The binder covers a largely helical surface of a cyanobacterial toxin of the type II RelE/ParE family, where two helices and a neighbouring strand present a mixture of hydrophobic, polar and charged side chains.

Target sequence: MTHRILITPLANQDIDAHVNYLRVYNEKAAFRLFDAIRLTLTQIAKIPKIGVSYPLQNSRLAGLRKWPVKDFSNYIIFYLEKPEQIEVVRILHGARDVRFVLENDSSLD

Starting nanobody, numbered sequentially along its chain: QVQLQESGGGLVQAGGSLRLSCAASGRLFRLYDMGWFRKAPGKEREFVAAIDHDGDSTYYADSVKGRFAFSRDNAKNTVYLQMNSLKPEDTAVYYCVAIMIFDFDNPEGVAYTYWGQGTQVTVSS

Predicted complex (target, then binder):
Amino acid sequence: MTHRILITPLANQDIDAHVNYLRVYNEKAAFRLFDAIRLTLTQIAKIPKIGVSYPLQNSRLAGLRKWPVKDFSNYIIFYLEKPEQIEVVRILHGARDVRFVLENDSSLD
Amino acid sequence: QVQLQESGGGLVQAGGSLRLSCAASGRLFRLYDMGWFRKAPGKEREFVAAIDHDGDSTYYADSVKGRFAFSRDNAKNTVYLQMNSLKPEDTAVYYCVAIMIFDFDNPEGVAYTYWGQGTQVTVSS
Repeated sequence: MTHRILITPLANQDIDAHVNYLRVYNEKAAFRLFDAIRLTLTQIAKIPKIGVSYPLQNSRLAGLRKWPVKDFSNYIIFYLEKPEQIEVVRILHGARDVRFVLENDSSLD
Repeated sequence: QVQLQESGGGLVQAGGSLRLSCAASGRLFRLYDMGWFRKAPGKEREFVAAIDHDGDSTYYADSVKGRFAFSRDNAKNTVYLQMNSLKPEDTAVYYCVAIMIFDFDNPEGVAYTYWGQGTQVTVSS
């Protein structure tokens, strides 16, 4: 059974920013990143528990999981499993202070 | 970021035609598949049509197949829904949608990322 996928506004902004940034240097890689995100989200929808638990003090993100984008492992999808739904909270580059970003995240507000 | 603006709605007599347009902003428009949904009073939102990012494949709800034609012009960042042989049952607010993940077998189970504001189509008998 496939869960529905909800991409939060901030997660959409993350995707746009990553792909646009990479386009400046390598347009083909940027388009492959977009497709890889699409494919990885499809995998998560089929196997919601595939991501590794990523506990935070931010109670709004209780149960958060992380999973790397296929073939672009520096990009990490952070998501919540809900009944019949996957909520994509953020998609962040691993070089960032992802814990700080997520502890202050308002994607679900 | 993609912003979507629908236009072309209005009042039309049964059997008539309308062409809806959806203008998109943003550098990544051509990467997205696009769709149309509609919402009639007292009904749940209904899938109408989808088109892949290249414009090569189109998909239609059974209720509109053969009457509606979906097209896109990536050079103009615009998609079009040509609606022919309109019926009173087609009366609804029509929404343009950018699609991240489209499941041909279950259109309601896909990821829709950006929605337009909607345009009203009213078909009088």

All structures and binding changes here are computed, from a model's assessment of each variant's interface, rather than measured. At the outset, the nanobody's CDR1 loop lies across target Asp16, Val19, Phe31 and Phe34, while CDR3 extends from target Arg38 toward Ile5 and Asn12. Every change is made in the nanobody and compared with the incumbent, the best design so far.

Round 1 introduces p.Met100Thr and gives a large predicted loss. In the incumbent, Met100 of CDR3 packs against target Ile7, Phe34, Ile37 and Arg38, and forms a backbone hydrogen bond to Arg38. The variant cannot be placed reliably on the target. Threonine is probably too short and polar to fill this mostly hydrophobic pocket, and methionine stays.

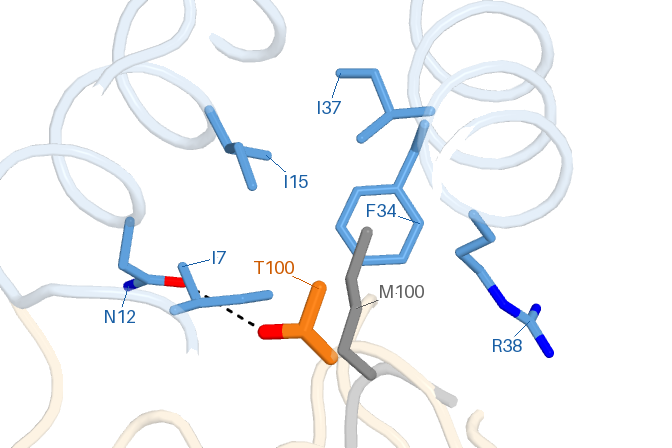
The site of p.Met100Thr beside target Ile7, Phe34, Ile37 and Arg38, with the old side chain gray, the new one orange and target residues blue. Dashes in these pictures mark polar contacts in a single prediction; only those that persist from model to model count as bonds in the text.

Round 2 tests p.Leu28Pro + p.Arg30Ser, and predicted affinity is far lower. In CDR1, Leu28 rests on target Asp16, Val19 and Asn20, while Arg30 lies against target Phe31, near the like charge of Arg23. No dependable binding arrangement emerges. Proline may distort the loop, or serine may sacrifice useful packing. Neither is kept.

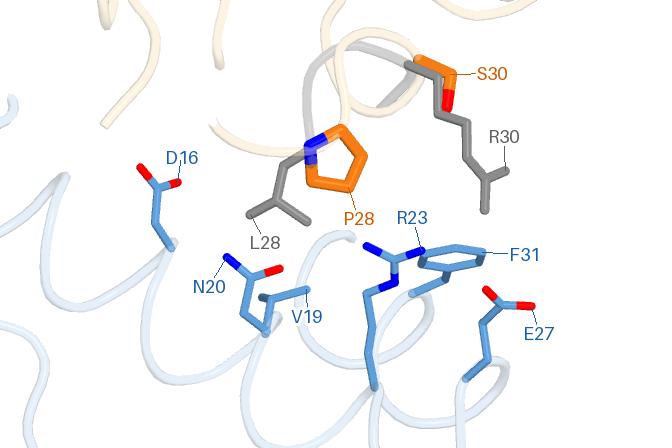
The p.Leu28Pro + p.Arg30Ser variant laid onto the earlier pose, near target Asp16, Val19, Arg23 and Phe31.

In round 3, p.Gly109Arg + p.Thr113Ser produces a predicted gain. Gly109 only grazes target Arg4, whereas arginine packs against target Thr2. Thr113 simply rests on target Asn12, but serine hydrogen-bonds to it through both backbone and side chain. Losing a methyl group may let the hydroxyl settle into a better orientation, although either CDR3 change could be responsible. Both enter the incumbent.

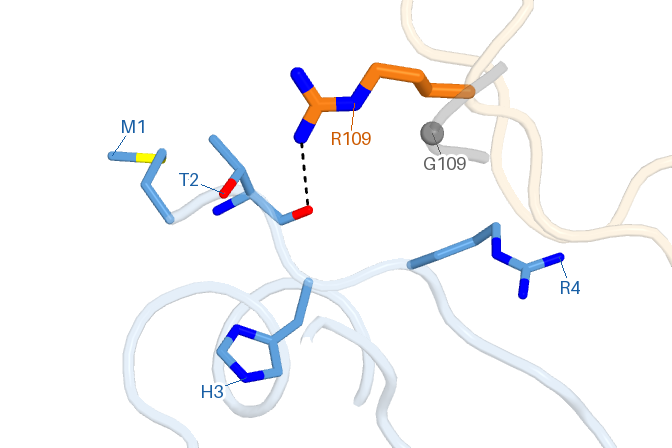
The site of p.Gly109Arg, with target Met1, Thr2, His3 and Arg4.

Round 4 combines p.Leu28Tyr + p.Arg109Lys, with a large predicted loss. The incumbent uses Leu28 against target Asp16, Val19 and Asn20, and Arg109 against target Thr2; the variant's placement is uncertain. Since lysine preserves the positive charge, crowding by the tyrosine ring is the more plausible cause. The pair is dropped.

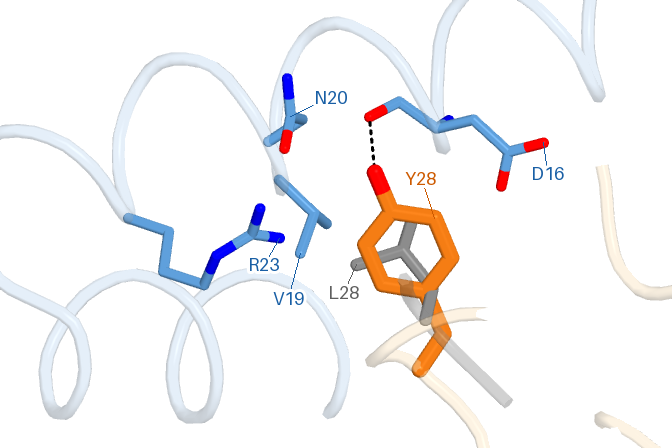
The site of p.Leu28Tyr, with target Asp16, Val19, Asn20 and Arg23.

With p.Leu31Gln + p.Tyr32Glu in round 5, predicted affinity is much lower. Leu31 packs against target Phe31 and Phe34, its backbone bonding to Arg38. Tyr32 also touches target Phe34 and hydrogen-bonds to Asp16. The variant finds no convincing position, perhaps because it offers polar groups to an aromatic patch and a negative charge to an aspartate. The incumbent stands.

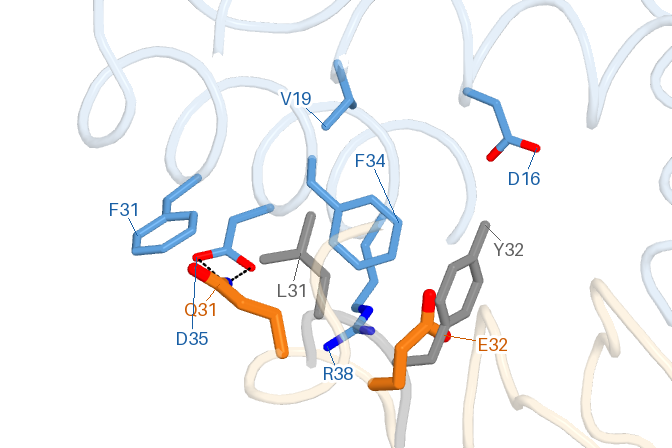
The sites of p.Leu31Gln + p.Tyr32Glu, with target Asp16, Phe31, Phe34 and Arg38.

Round 6 brings p.Tyr32Thr + p.Tyr114Asn and a large predicted loss. Both tyrosines hydrogen-bond to target Asp16, one from CDR1 and one from CDR3, and without them the complex is not modelled reliably. Threonine and asparagine can donate hydrogen bonds, but probably lack the reach and packing surface of the rings. Both tyrosines stay.

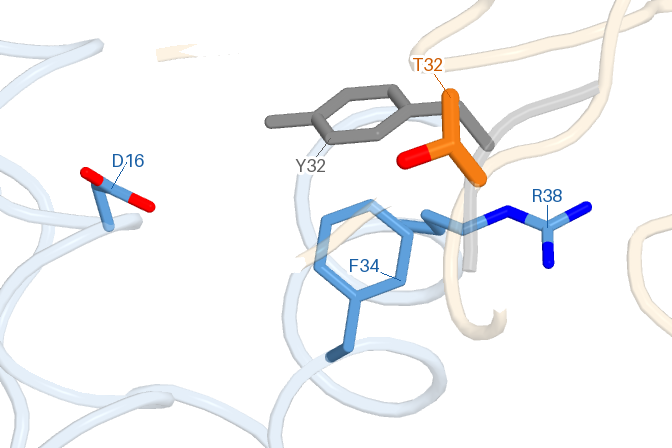
The site of p.Tyr32Thr, with target Asp16, Phe34 and Arg38.

Round 7 pairs p.Leu31Tyr + p.Tyr32Thr, and predicted affinity is far lower. The changes replace Leu31 against the target's two phenylalanines and Tyr32 between target Phe34 and Asp16, leaving no trustworthy pose. A tyrosine one position earlier presumably points elsewhere and cannot take over the bond to Asp16. The variant is discarded.

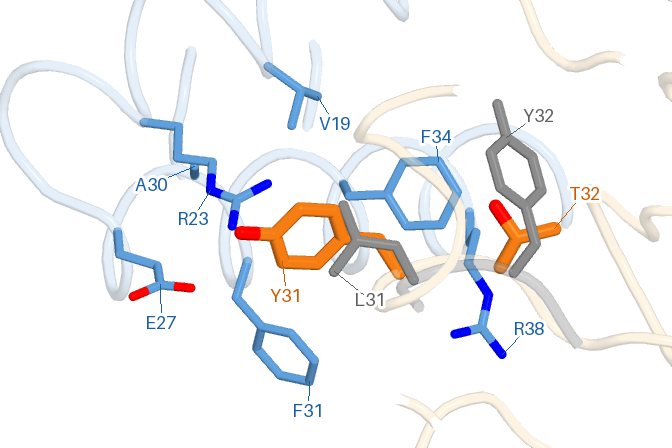
The sites of p.Leu31Tyr + p.Tyr32Thr, with target Val19, Phe31, Phe34 and Arg38.

In round 8, p.Leu31Ile + p.Tyr114Lys results in a large predicted loss. Isoleucine preserves the hydrophobicity that Leu31 offers target Phe31 and Phe34, and lysine could in principle replace Tyr114's hydrogen bond to target Asp16 with a salt bridge. Yet no clear pose emerges, suggesting that shape matters at one or both positions. Neither change is retained.

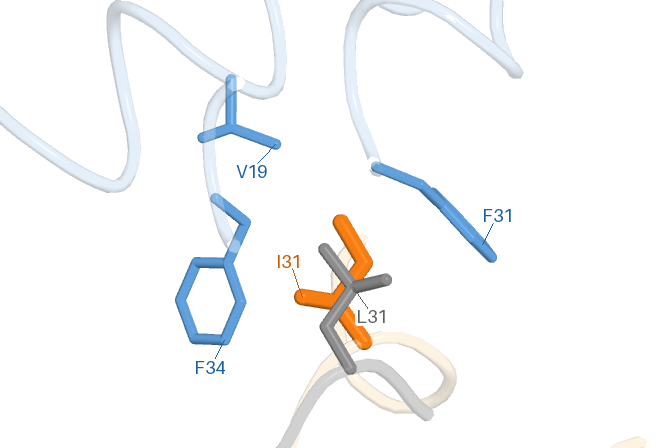
The site of p.Leu31Ile, with target Val19, Phe31 and Phe34.

Round 9 makes the change p.Glu108Asp, for a predicted gain. In the incumbent, Glu108 has no persistent target contact, and aspartate merely brushes target His3 and Arg4. Elsewhere, nanobody Ile101 gains packing against target Arg38, and Tyr114 gains a hydrogen bond to the backbone of target Asn12. The shorter side chain may act indirectly, by letting CDR3 settle. Asp108 is carried forward.

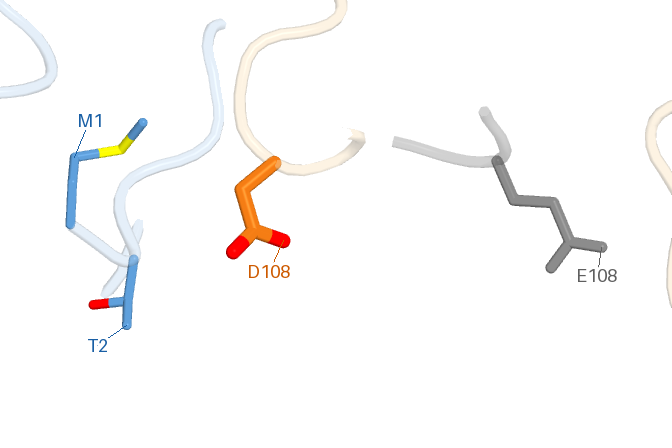
The site of p.Glu108Asp near target Met1 and Thr2, with the old binder laid onto the new pose.

Round 10 applies p.Arg27Pro + p.Tyr114Ser, and predicted affinity is lower. Proline replaces the like-charge approach of Arg27 to target Arg23 with packing. Serine, however, keeps none of Tyr114's packing or hydrogen bonds at target Asn12 and Asp16. Nanobody Gln1 gains a backbone bond to Asp16, but Tyr32 loses its bond there, and Arg30 and Met100 lose some packing. Removing the tyrosine probably outweighs any relief of repulsion, and the pair is set aside.

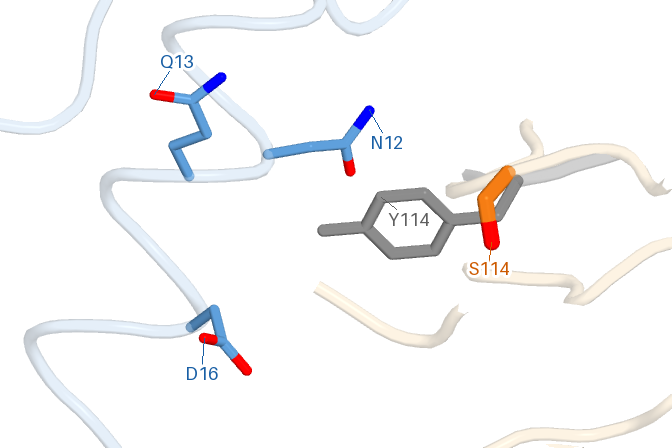
The site of p.Tyr114Ser, with target Asn12, Gln13 and Asp16.

For p.Leu31Met + p.Ser113Gln in round 11, the result is a large predicted loss. Gln113 preserves the hydrogen bonds to target Asn12 and adds packing. Met31 still touches target Phe31 but shifts toward Val19 and Ala30, giving up Phe34 and the backbone bond to Arg38. Nanobody Asp33 gains a salt bridge to target Arg38, while Leu28 leaves target Val19 and Tyr114 loses its bond to the Asn12 backbone. Methionine may be unsettling the fit of CDR1. The incumbent is unchanged.

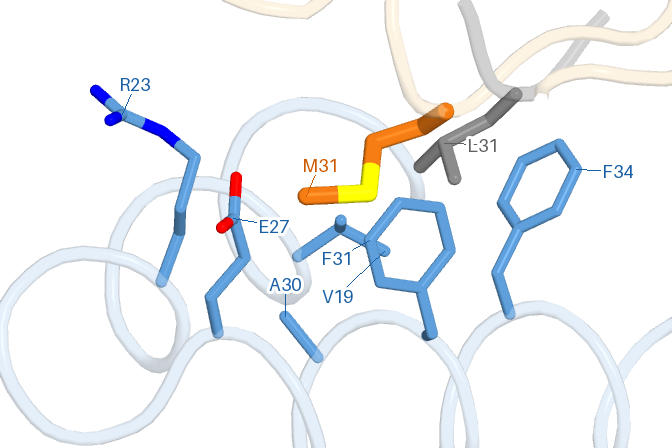
The site of p.Leu31Met, with target Val19, Ala30, Phe31 and Phe34.

Round 12 tests p.Asp52Ser + p.Met100Leu, and predicted affinity is higher. Position 52, in CDR2, has no lasting target contact with either residue. Leu100 retains packing on target Ile7, Phe34 and Arg38, and the backbone bond to Arg38. It no longer touches target Ile37, and nanobody Leu31 loses its own bond to Arg38, so the contacts do not explain the gain. Leucine may fill the pocket with less flexibility than methionine, but its effect is not isolated. Both changes are kept.

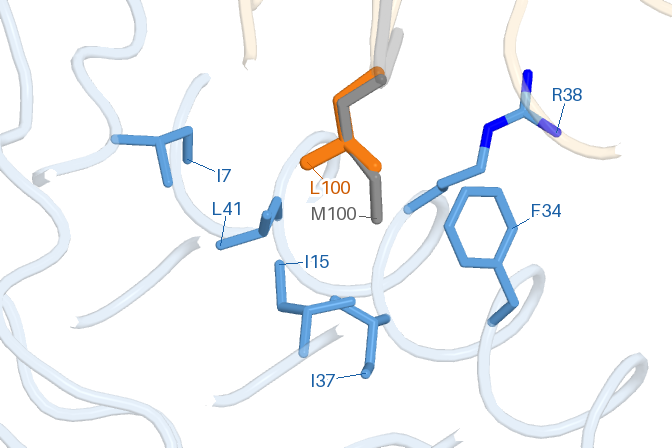
The site of p.Met100Leu, with target Ile7, Ile15, Phe34, Ile37 and Arg38.

In round 13, p.Leu28Thr + p.Val110Asn yields a predicted gain. Thr28 gives up leucine's contact with target Asn20, but still packs on Asp16 and Val19 and adds a hydrogen bond to Asp16. Position 110 only skims target Ile5, before and after. Threonine's hydroxyl and methyl seem well matched to this partly polar surface, though the credit belongs to the pair, which joins the incumbent.

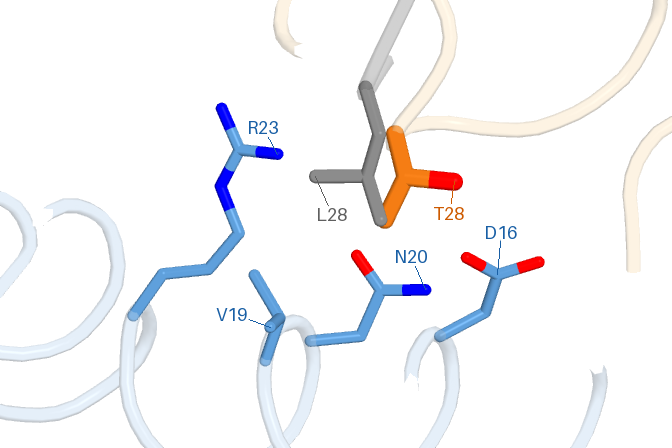
The site of p.Leu28Thr, with target Asp16, Val19, Asn20 and Arg23.

Round 14 introduces p.Asp105Glu, and predicted affinity is essentially unchanged. Neither acid makes a sustained target contact from this CDR3 position, so the extra methylene apparently has nothing to engage. Aspartate stays.

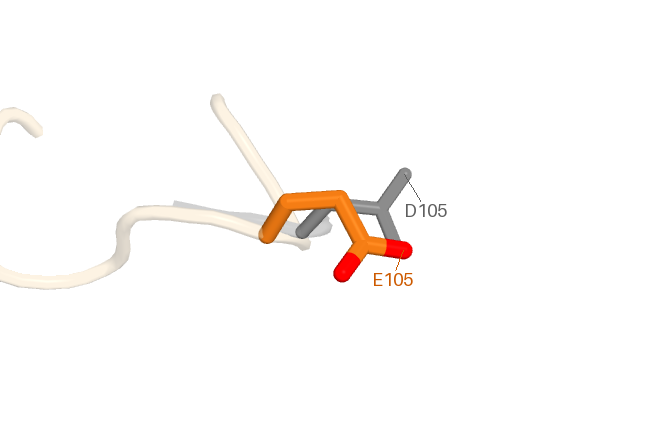
The site of p.Asp105Glu, with no target residue close enough to be drawn.

Round 15 combines p.Phe104Pro + p.Asp105Glu, with no appreciable predicted gain or loss. Both positions remain clear of the target. This stretch of CDR3 seems to tolerate even the exchange of an aromatic ring for proline, and the incumbent is retained.

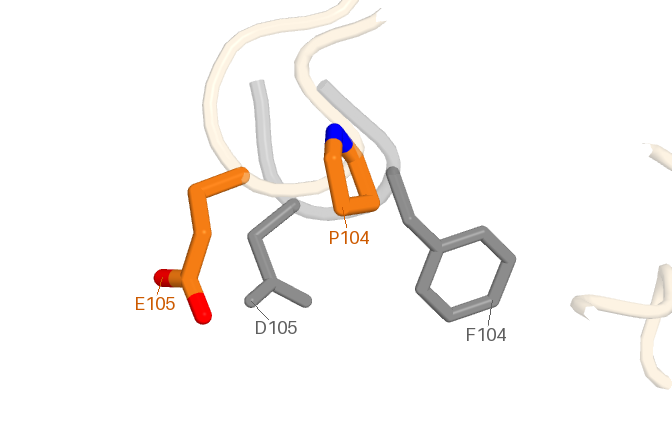
The sites of p.Phe104Pro + p.Asp105Glu, with no target residue near enough to show.

In round 16, p.His53Ser leaves predicted affinity about level. Neither histidine nor serine engages the target consistently, which suggests that this part of CDR2 contributes little directly. Histidine remains.

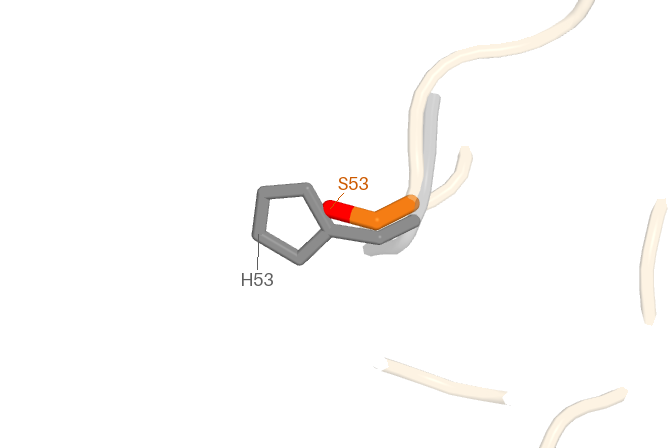
The site of p.His53Ser, with no target residue within drawing range.

The best design is the incumbent from round 13, carrying p.Leu28Thr + p.Asp52Ser + p.Met100Leu + p.Glu108Asp + p.Gly109Arg + p.Val110Asn + p.Thr113Ser. Its interface is modelled with confidence, and its predicted affinity is far higher than that of the starting nanobody.

Final sequence: QVQLQESGGGLVQAGGSLRLSCAASGRTFRLYDMGWFRKAPGKEREFVAAISHDGDSTYYADSVKGRFAFSRDNAKNTVYLQMNSLKPEDTAVYYCVAILIFDFDNPDRNAYSYWGQGTQVTVSS

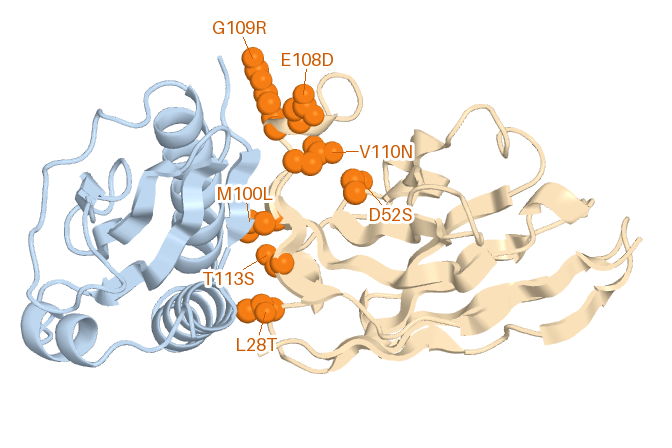
The whole final complex, with the target pale blue, the binder pale orange and side chains that differ from the start as orange spheres.

Against this target, the predictions favor a hydrophobic centre bordered by hydrogen bonds. Nanobody position 100 needs a sizeable nonpolar side chain, leucine or methionine, for the pocket around target Ile7, Ile15, Phe34 and Arg38. Leucine at 31 suits target Phe31 and Phe34. Tyrosines at 32 and 114, with threonine at 28, supply hydrogen bonds to target Asp16, while Ser113 and Tyr114 engage target Asn12. Aspartate is preferred to glutamate at 108, probably for an indirect reason.

The predictions disfavor threonine at nanobody position 100. They also argue against proline or tyrosine at 28 and against replacing Leu31, Tyr32 or Tyr114, although all that evidence comes from paired changes. The changes tried at 53, 104 and 105 make little predicted difference, so the priority is to preserve packing on the target's hydrophobic patch and well-placed hydrogen bonds to its Asp16 and Asn12.